The target is an N-acetyltransferase domain-containing protein, and the binder is an 86-residue helical minibinder.

Target sequence: MKTIKTKQEYNEIINIRKKVFIEEQKVPQVIEIDEYEKEATHFIMYLNKEPIGCARIRFNNFAKLERIAVLKKHRRNGFGKRLTEFLIDYCHKKNIFDIHLNSQLYVADFYEKIGFKKVGEVFYEAGIKHVEMVLENP

Starting binder: NEEEEQKRENRRLRRKLRVRLKELRRLRKEGASAKEVEKAAKKLNKVFEEEGLPFVASMIGEAFKYNKGAVTKLIKTVETLIEVFN

Backbone model:
């Protein structure tokens, strides 16, 4: 798991987003290259030199974890948890402890087990129910 | 070294993207047909393919299909990508 440094690494992140969000989930609006792409820190996860997962973090008044994806064939192997925990550790190393994400509602239990809690109301994005979640700092 | 080579590649890519951006802005101003915008999008995708970024090219193609009448969105996408490779 690492931050990207080259255009080729960015190209691989885009491939993962396309496979997961466009081809599998049919939610192309979620993976559009938006205005936040330039300010975000981009992450790629490798398994034996194969790119298998990606994410980005926007840093503002808090850290927003976005575009979290693991290729279908590598799911249910703990990589989603490892990816998310790496992102949290990255934020903590930058002394940023206020960490948010927007979860598809059916995936919220996964993030709750890591330590996030649901906040606010359920909303729709691209026809799918979502909820904002914040890393609990008890 | 590798860092200087990456900077040169990014500058070349950005120059090519600015040419495509100028064309897209002109097409928006002139109220160009969807067919003319599609041809411009194909030229844009060719830039990414030539620069070794075929997955970025594919993504732009998919986004264009889902955002018909999207010359403004395409412009914003190119503007953002110029900054990503800055």
């Amino acid at each position: 798991m690492k931050t990207i440094k080259t255009k080729q690494e960015y190209n691989e992140i885009i491939n993962i987003r396309k496979k997961v969000f466009i081809e599998e989930q049919k939610v192309p609006q979620v993976i559009e290259i938006d205005e936040y792409e330039k300010e975000a820190t981009h992450f790629i996860m490798y398994l034996n030199k194969e790119p298998i997962g990606c994410a980005r973090i926007r840093f503002n008044n808090f850290a927003k974890l976005e575009r979290i994806a693991v290729l279908k064939k590598h799911r249910r192997n703990g990589f989603g948890k490892r990816l998310t925990e790496f992102l949290i550790d990255y934020c903590h190393k930058k002394n940023i402890f206020d960490i948010h994400l927007n979860s598809q509602l059916y995936v919220a239990d996964f993030y709750e087990k890591i330590g996030f809690k649901k906040v606010g109301e359920v909303f729709y994005e691209a026809g799918i129910k979502h909820v904002e979640m914040v890393l609990e700092n008890p | 070294n590798e860092e200087e080579e990456q900077k040169r590649e990014n500058r070349r890519l950005r120059r090519k993207l600015r040419v495509r951006l100028k064309e897209l802005r002109r097409l928006r101003k002139e109220g160009a047909s969807a067919k003319e915008v599609e041809k411009a999008a194909k030229k844009l995708n060719k830039v990414f393919e030539e620069e070794g970024l075929p997955f970025v090219a594919s993504m732009i193609g998919e986004a264009f299909k889902y955002n018909k009448g999207a010359v403004t969105k395409l412009i914003k996408t190119v503007e953002t990508l110029i900054e990503v490779f800055n």

The site on the target combines a helical stretch, including K7, Y10, N11, I14 and K18, with a segment running from P28 through I31 and I33 to E37 and K38. All structures here are computed, and every outcome reflects a prediction, not a measured affinity. Edits always refer to the binder, and each variant is made from and compared with the reference, the best design so far.

Q: What does E9I+L53A+S58M do to the starting design?

A: It brings a large predicted loss, and the start remains the reference. Binder E9 forms a salt bridge with target K7, loop residue L53 rests against target K7 and N11, and S58 meets target K18. The variant has no reliable pose, so its contacts are unknown. Removing a charge pair and shortening the loop side chain could both loosen the hold on target K7.

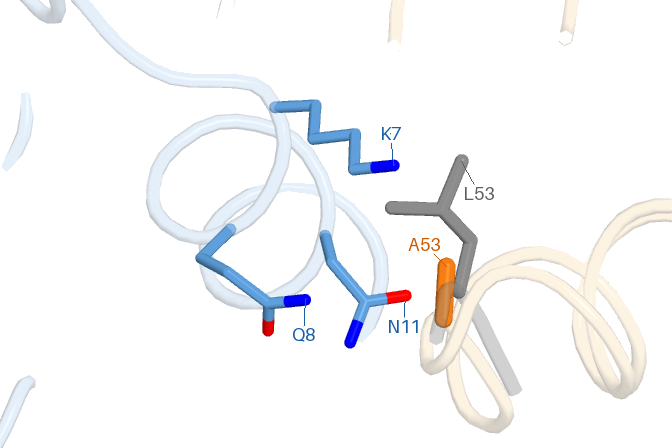
L53A is overlaid on the reference pose near target K7, Q8 and N11, with the old side chain gray, the new one orange and target residues blue. Dashes in these pictures mark polar contacts in a single prediction; some don't hold up in repeat predictions, and the text doesn't count them.

Q: How does G52I+L53V+V84W fare?

A: It ranks far worse, with no dependable placement on the target. Binder G52 only grazes target N11, but glycine allows loop shapes that branched residues such as isoleucine and valine resist. In helix 4, V84 sits against target Y10, E37 and K38, where tryptophan may be too bulky. Either strain or crowding could be responsible.

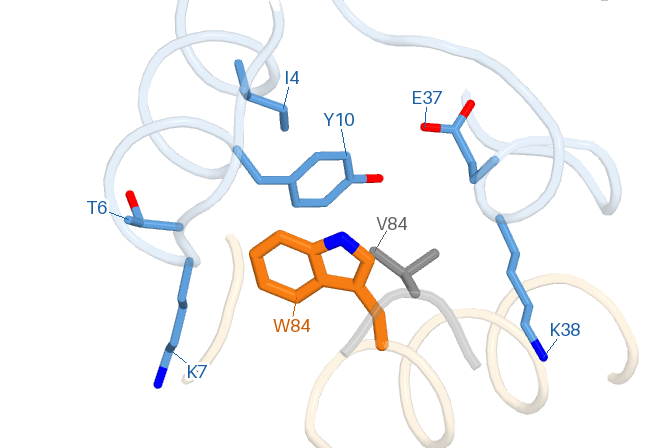
V84W is shown with target I4, T6, K7, Y10, E37 and K38.

Q: What follows from E51R+L81K?

A: The pair is predicted to weaken binding sharply, leaving the pose uncertain. Binder E51, in helix 2, pairs with target K7, and arginine would turn that attraction into repulsion. Binder L81 lies against target Y10 and I33, a nonpolar setting that probably suits lysine poorly.

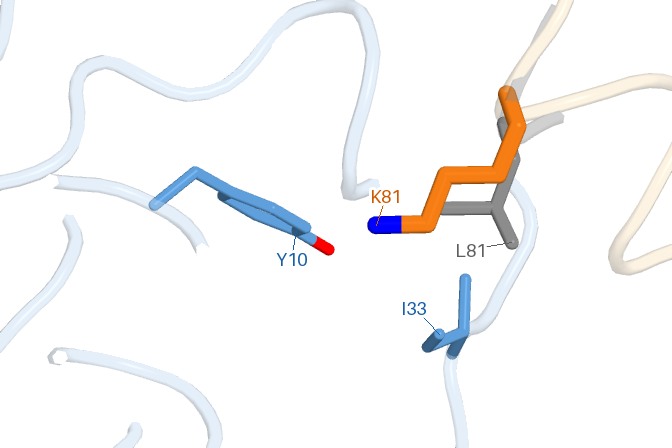
L81K is overlaid on the reference pose beside target Y10 and I33.

Q: What is the effect of E62Y+T80H?

A: This is a predicted gain, and it becomes the reference. In helix 3, Y62 keeps the contact that glutamate made with target I22, now offering a ring to that nonpolar side chain. In helix 4, T80 touches only target I33, whereas H80 also reaches D34 and E35. Better coverage may explain the gain, though neither edit is tested alone.

Elsewhere, binder Q6 gains a hydrogen bond to the backbone of target K7, and Y66 gains packing and a hydrogen bond with target Q29. Binder L81 leaves target Y10, and S58 stops packing against target K18.

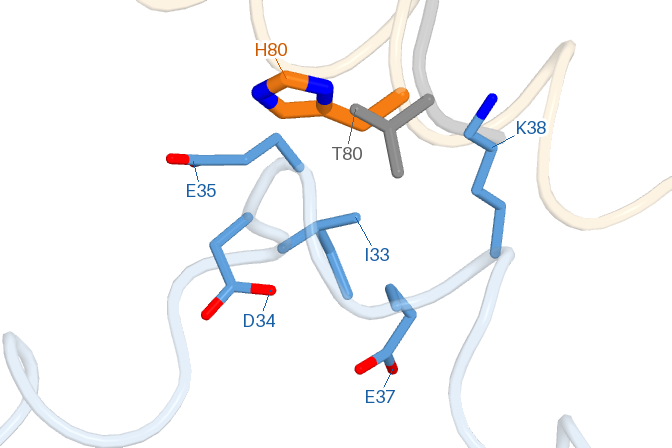
T80H is shown with target I33, D34, E35, E37 and K38.

Q: Where does Y66D+V84L stand?

A: It ranks worse and is set aside. The ring of binder Y66 covers target P28 and Q29, while the short, charged aspartate makes no lasting contact. L84 keeps target Y10 and E37 but loses K38, and the hydrogen bond from binder Q6 also goes. Losing the tyrosine's contacts is the likeliest cause.

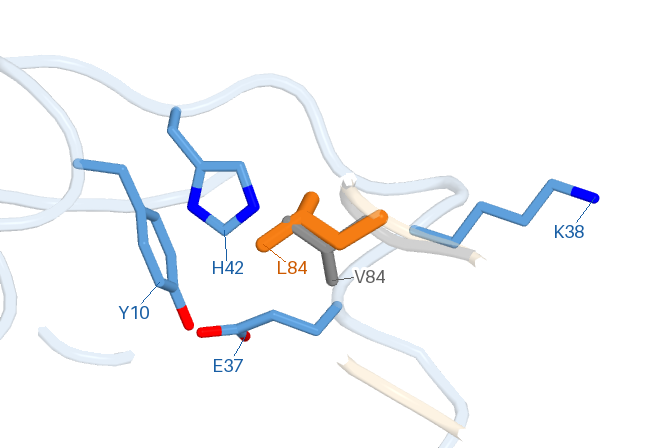
V84L is shown with target Y10, E37, K38 and H42.

Q: What happens with F55H+E83K+F85L?

A: Binding is predicted to diminish greatly, and no trustworthy complex emerges. Binder F55, early in helix 3, lies across target N11 and N15, and F85, near the chain's end, lies against target K7 and Y10. Both replacements offer less nonpolar surface. E83K also puts a positive charge beside target K38, so there are several plausible causes.

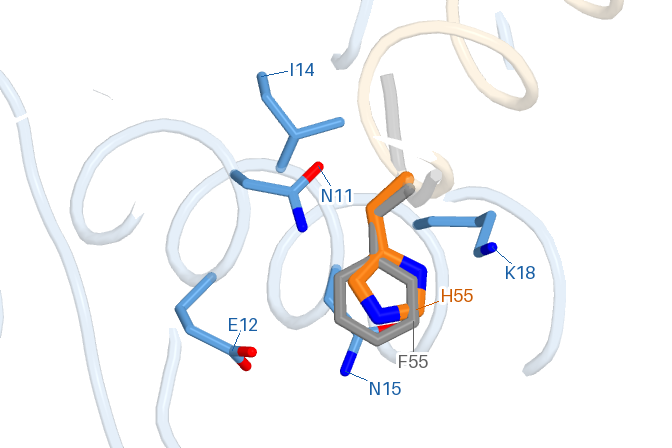
F55H is shown with target N11, E12, I14, N15 and K18.

Q: How does E51I+F85M compare?

A: It ranks far worse and has no settled pose. Isoleucine cannot keep the salt bridge between binder E51 and target K7. Methionine is nonpolar, but lacks the flat face that F85 presents to target K7 and Y10. The edits may together undermine the grip on that lysine.

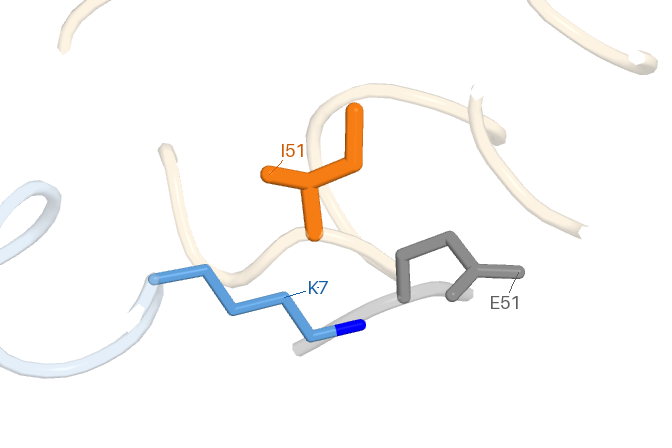
E51I is overlaid on the reference pose beside target K7.

Q: What does V56F+S58P+E83K do?

A: The result is a large predicted loss, without a credible pose. Binder V56 fits against target Y10 and I14 and makes a backbone hydrogen bond to target N11, an arrangement a large ring could push apart. Proline removes the hydroxyl of S58, which hydrogen bonds to target K18 in the reference, and may distort helix 3. E83K again places like charges together.

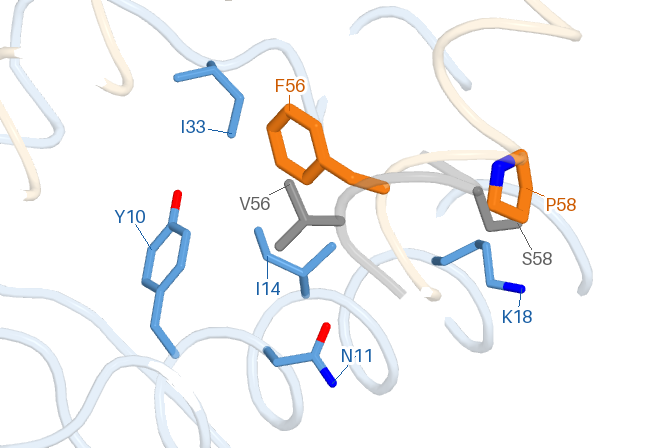
V56F and S58P are overlaid on the reference pose with target Y10, N11, I14, K18 and I33.

Q: What comes of L53E+M59Q+F85L?

A: These edits are predicted to weaken binding greatly, and the binder cannot be placed with confidence. Binder M59, in helix 3, covers target I14, I31 and I33, which offer no side-chain partner for a glutamine amide. Glutamate at 53 might attract target K7, but gives up leucine's nonpolar bulk, and position 85 again loses its ring. Each edit plausibly erodes packing.

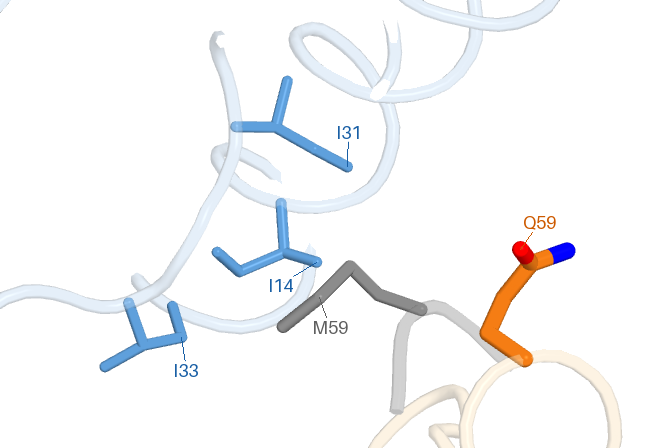
M59Q is overlaid on the reference pose with target I14, I31 and I33.

Q: How does Q6E+M59N+H80T rank?

A: It ranks far worse, with its pose unresolved. Q6E adds a negative charge in helix 1 near target T6 and K7, which looks chemically reasonable. H80T restores the starting threonine, which reached only target I33 but was compatible with a docked complex. Suspicion therefore falls mainly on the short, polar asparagine facing the target's isoleucines.

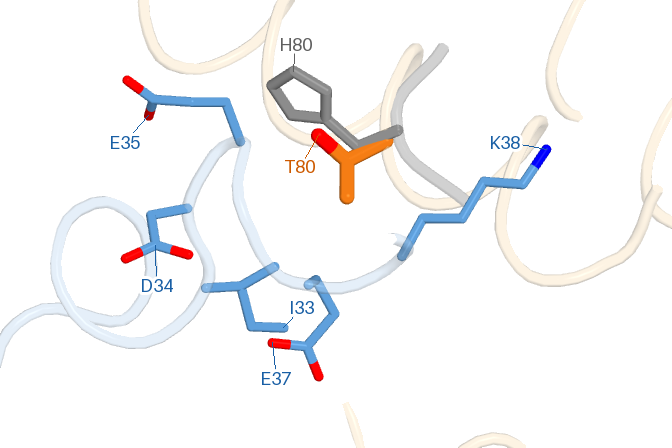
H80T is shown with target I33, D34, E35, E37 and K38.

Q: And Q6E+M59D+H80T?

A: This too is a large predicted loss with no reliable pose. It differs from the previous variant only in having aspartate at binder position 59. Burying a charge against isoleucines is generally costly, but the shared edits at 6 and 80 prevent assigning the loss to position 59 alone.

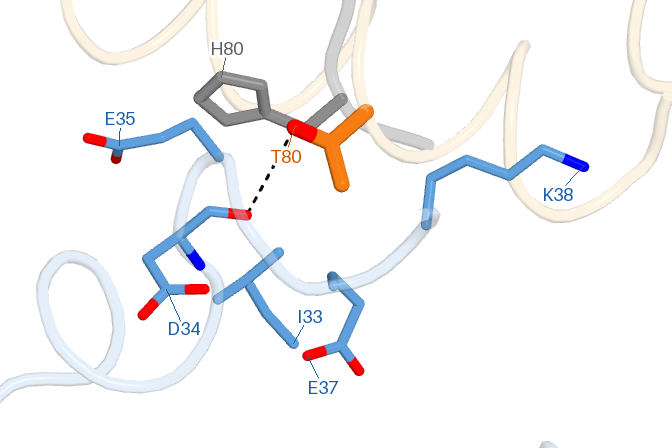
H80T is drawn beside target I33, D34, E35, E37 and K38.

Q: What is the effect of L53H+F55Y?

A: Predicted binding drops steeply, and the placement becomes uncertain. Both binder residues normally rest on target N11, with L53 also meeting K7 and F55 meeting N15. Histidine changes the shape and polarity of the loop side chain, while tyrosine adds only a hydroxyl. The old contacts do not reveal which matters.

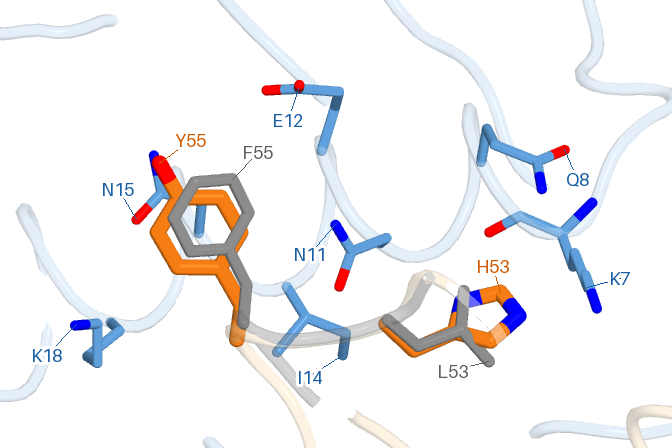
L53H and F55Y are overlaid on the reference pose with target K7, Q8, N11, E12, I14, N15 and K18.

Q: How does E9M+H80R+V84M perform?

A: It ranks far worse, and no dependable complex forms in the model. Methionine at 9 removes a salt bridge to target K7. Arginine at 80 might seem suited to target D34 and E35, but it replaces a compact ring with a long, flexible chain. Methionine at 84 adds further flexibility beside target Y10, so both charge pairing and fit may suffer.

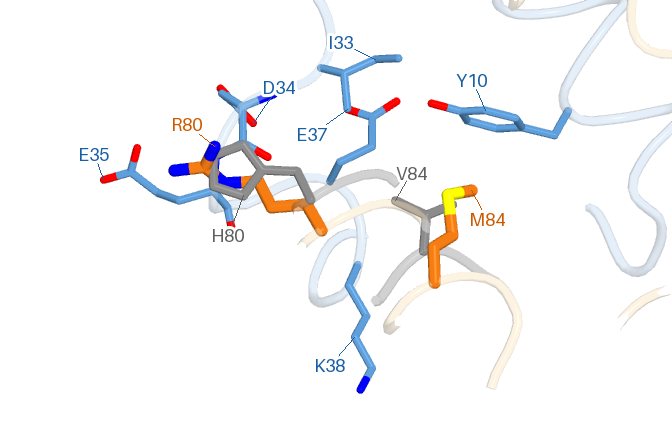
H80R and V84M are shown with target Y10, I33, D34, E35, E37 and K38.

Q: What follows from E51Q+P54D+F55R?

A: The variant is predicted to diminish binding severely and yields no firm pose. Glutamine keeps the size of binder E51 but not its charge attraction to target K7. P54 scarcely meets target N11, yet may help shape the start of helix 3. Arginine at 55 trades the ring over target N11 and N15 for a charged chain, which probably packs less well.

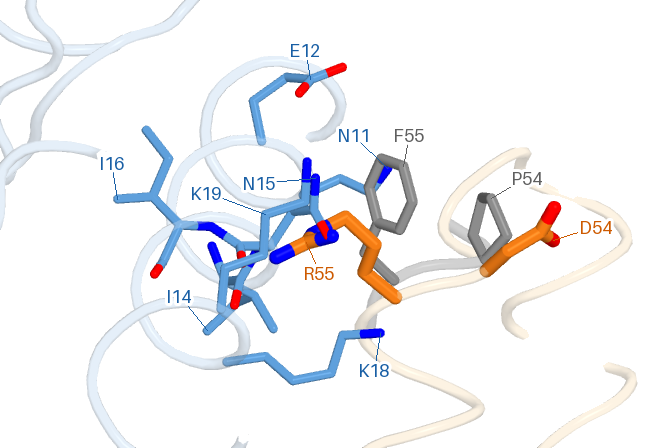
P54D and F55R are overlaid on the reference pose with target N11, E12, I14, N15, I16, K18 and K19.

Q: Where does L53F+V84T land?

A: It gives a large predicted loss, again without a usable pose. Phenylalanine keeps binder position 53 nonpolar but may be too broad for the space by target K7 and N11. Threonine resembles valine in shape, but brings a hydroxyl to the contact with target Y10. The old contacts do not clearly account for so large a drop.

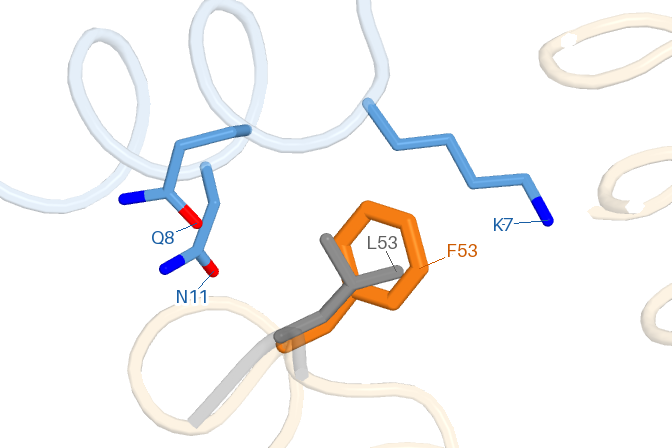
L53F is shown with target K7, Q8 and N11.

Q: What does E9I+S58R+M59F do?

A: It ranks far worse, with the docking left in doubt. The binder loses the E9 salt bridge to target K7, and arginine at 58 brings a positive charge toward target K18. Phenylalanine at 59 matches the nonpolar character of target I14, I31 and I33, though its rigid ring may not fit among them.

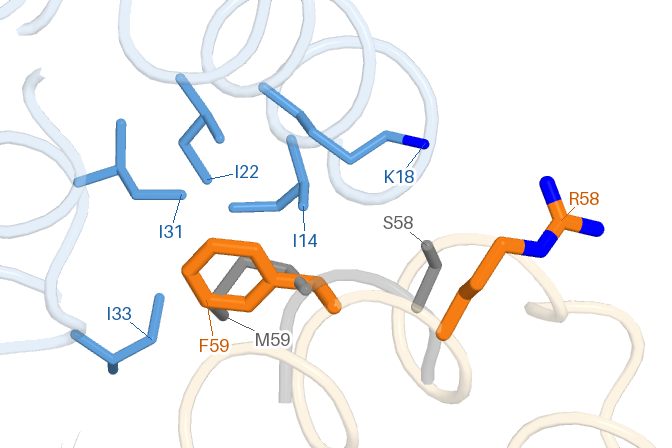
S58R and M59F are overlaid on the reference pose with target I14, K18, I22, I31 and I33.

Q: How does Q6E+R20E+V84L fare?

A: It is predicted to strengthen binding and becomes the reference. Binder E6 keeps glutamine's contact with target T6 and its hydrogen bond to the K7 backbone, and adds a salt bridge with target K7. L84 holds target Y10 and E37 but not K38. Position 20, in helix 1, has no lasting target contact before or after.

Elsewhere, binder M59 picks up target K18. Around target K7, binder R12's like-charge approach disappears, along with E9's packing and E51's backbone hydrogen bond. A better charge balance there may explain the gain, though no edit is isolated. Q6E and V84L both appeared in worse variants, which suggests that their companion edits caused much of those losses.

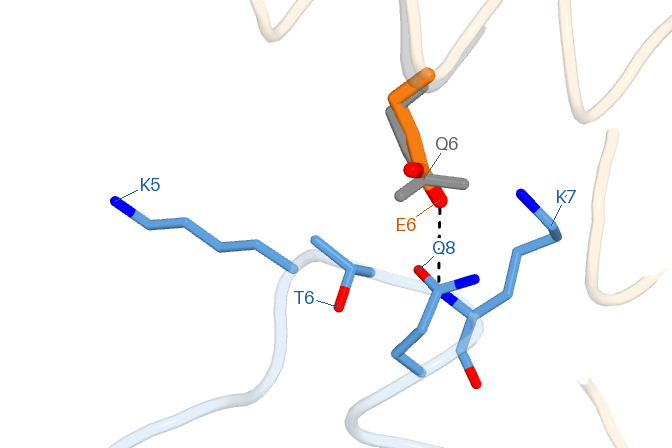
Q6E is shown with target K5, T6, K7 and Q8.

Q: What is the effect of N45L+M59L+A70S?

A: The variant ranks better and becomes the reference. In the outgoing reference, binder M59 touches target I14, K18, I22 and I31, whereas L59 settles on I14, I31 and I33. Leucine is nonpolar and less flexible than methionine, so it may fit this cluster more neatly. Positions 45, in helix 2, and 70, in a loop, make no sustained target contact in either form, but could act through the fold. The gain comes despite a lost salt bridge between binder K73 and target E32.

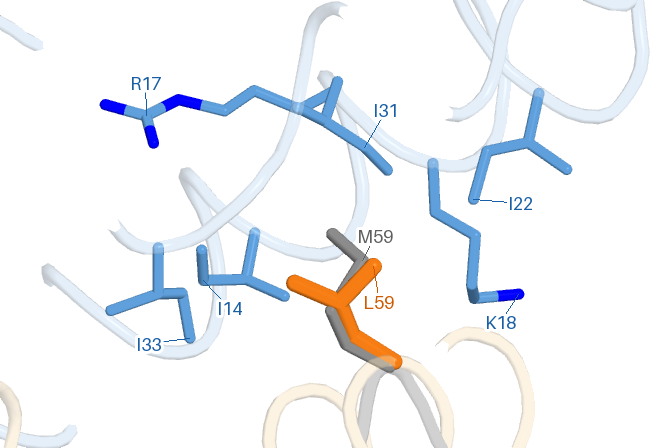
M59L is shown with target I14, R17, K18, I22, I31 and I33.

The best design overall carries Q6E+R20E+N45L+M59L+E62Y+A70S+T80H+V84L. It ranks far better than the start, and its predicted interface is confident.

Final binder: NEEEEEKRENRRLRRKLRVELKELRRLRKEGASAKEVEKAAKKLLKVFEEEGLPFVASLIGYAFKYNKGSVTKLIKTVEHLIELFN

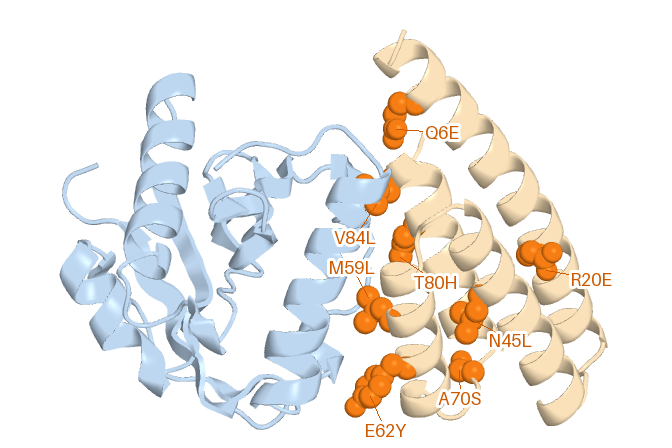
The final complex shows the target in pale blue and the binder in pale orange, with side chains that differ from the start as orange spheres.

The predictions favor a nonpolar centre on the binder: compact V56 against target Y10 and I14, leucine at 59 against target I14, I31 and I33, and L81 against target I33. They favor keeping L53 and F55 over target N11, and F85 against target K7 and Y10. Tyrosines at binder positions 62 and 66 cover target I22, P28 and Q29. In the final model, binder H80 spans target I33 to E35 and hydrogen bonds to the E35 backbone, while L84 meets target Y10, E37 and K38.

Around that centre, the predictions favor acidic groups near the target's lysines: binder E6 and E9 by K7, and E83 by K38. Binder E51 is also best retained, although it is not among the final contacts. They disfavor polar or charged residues at 59 and 81, positive charges facing target lysines, large rings at 56 and 84, proline at 58, and replacement of L53, F55, Y66 or F85. Because every variant combines edits, these preferences are inferences from groups of changes.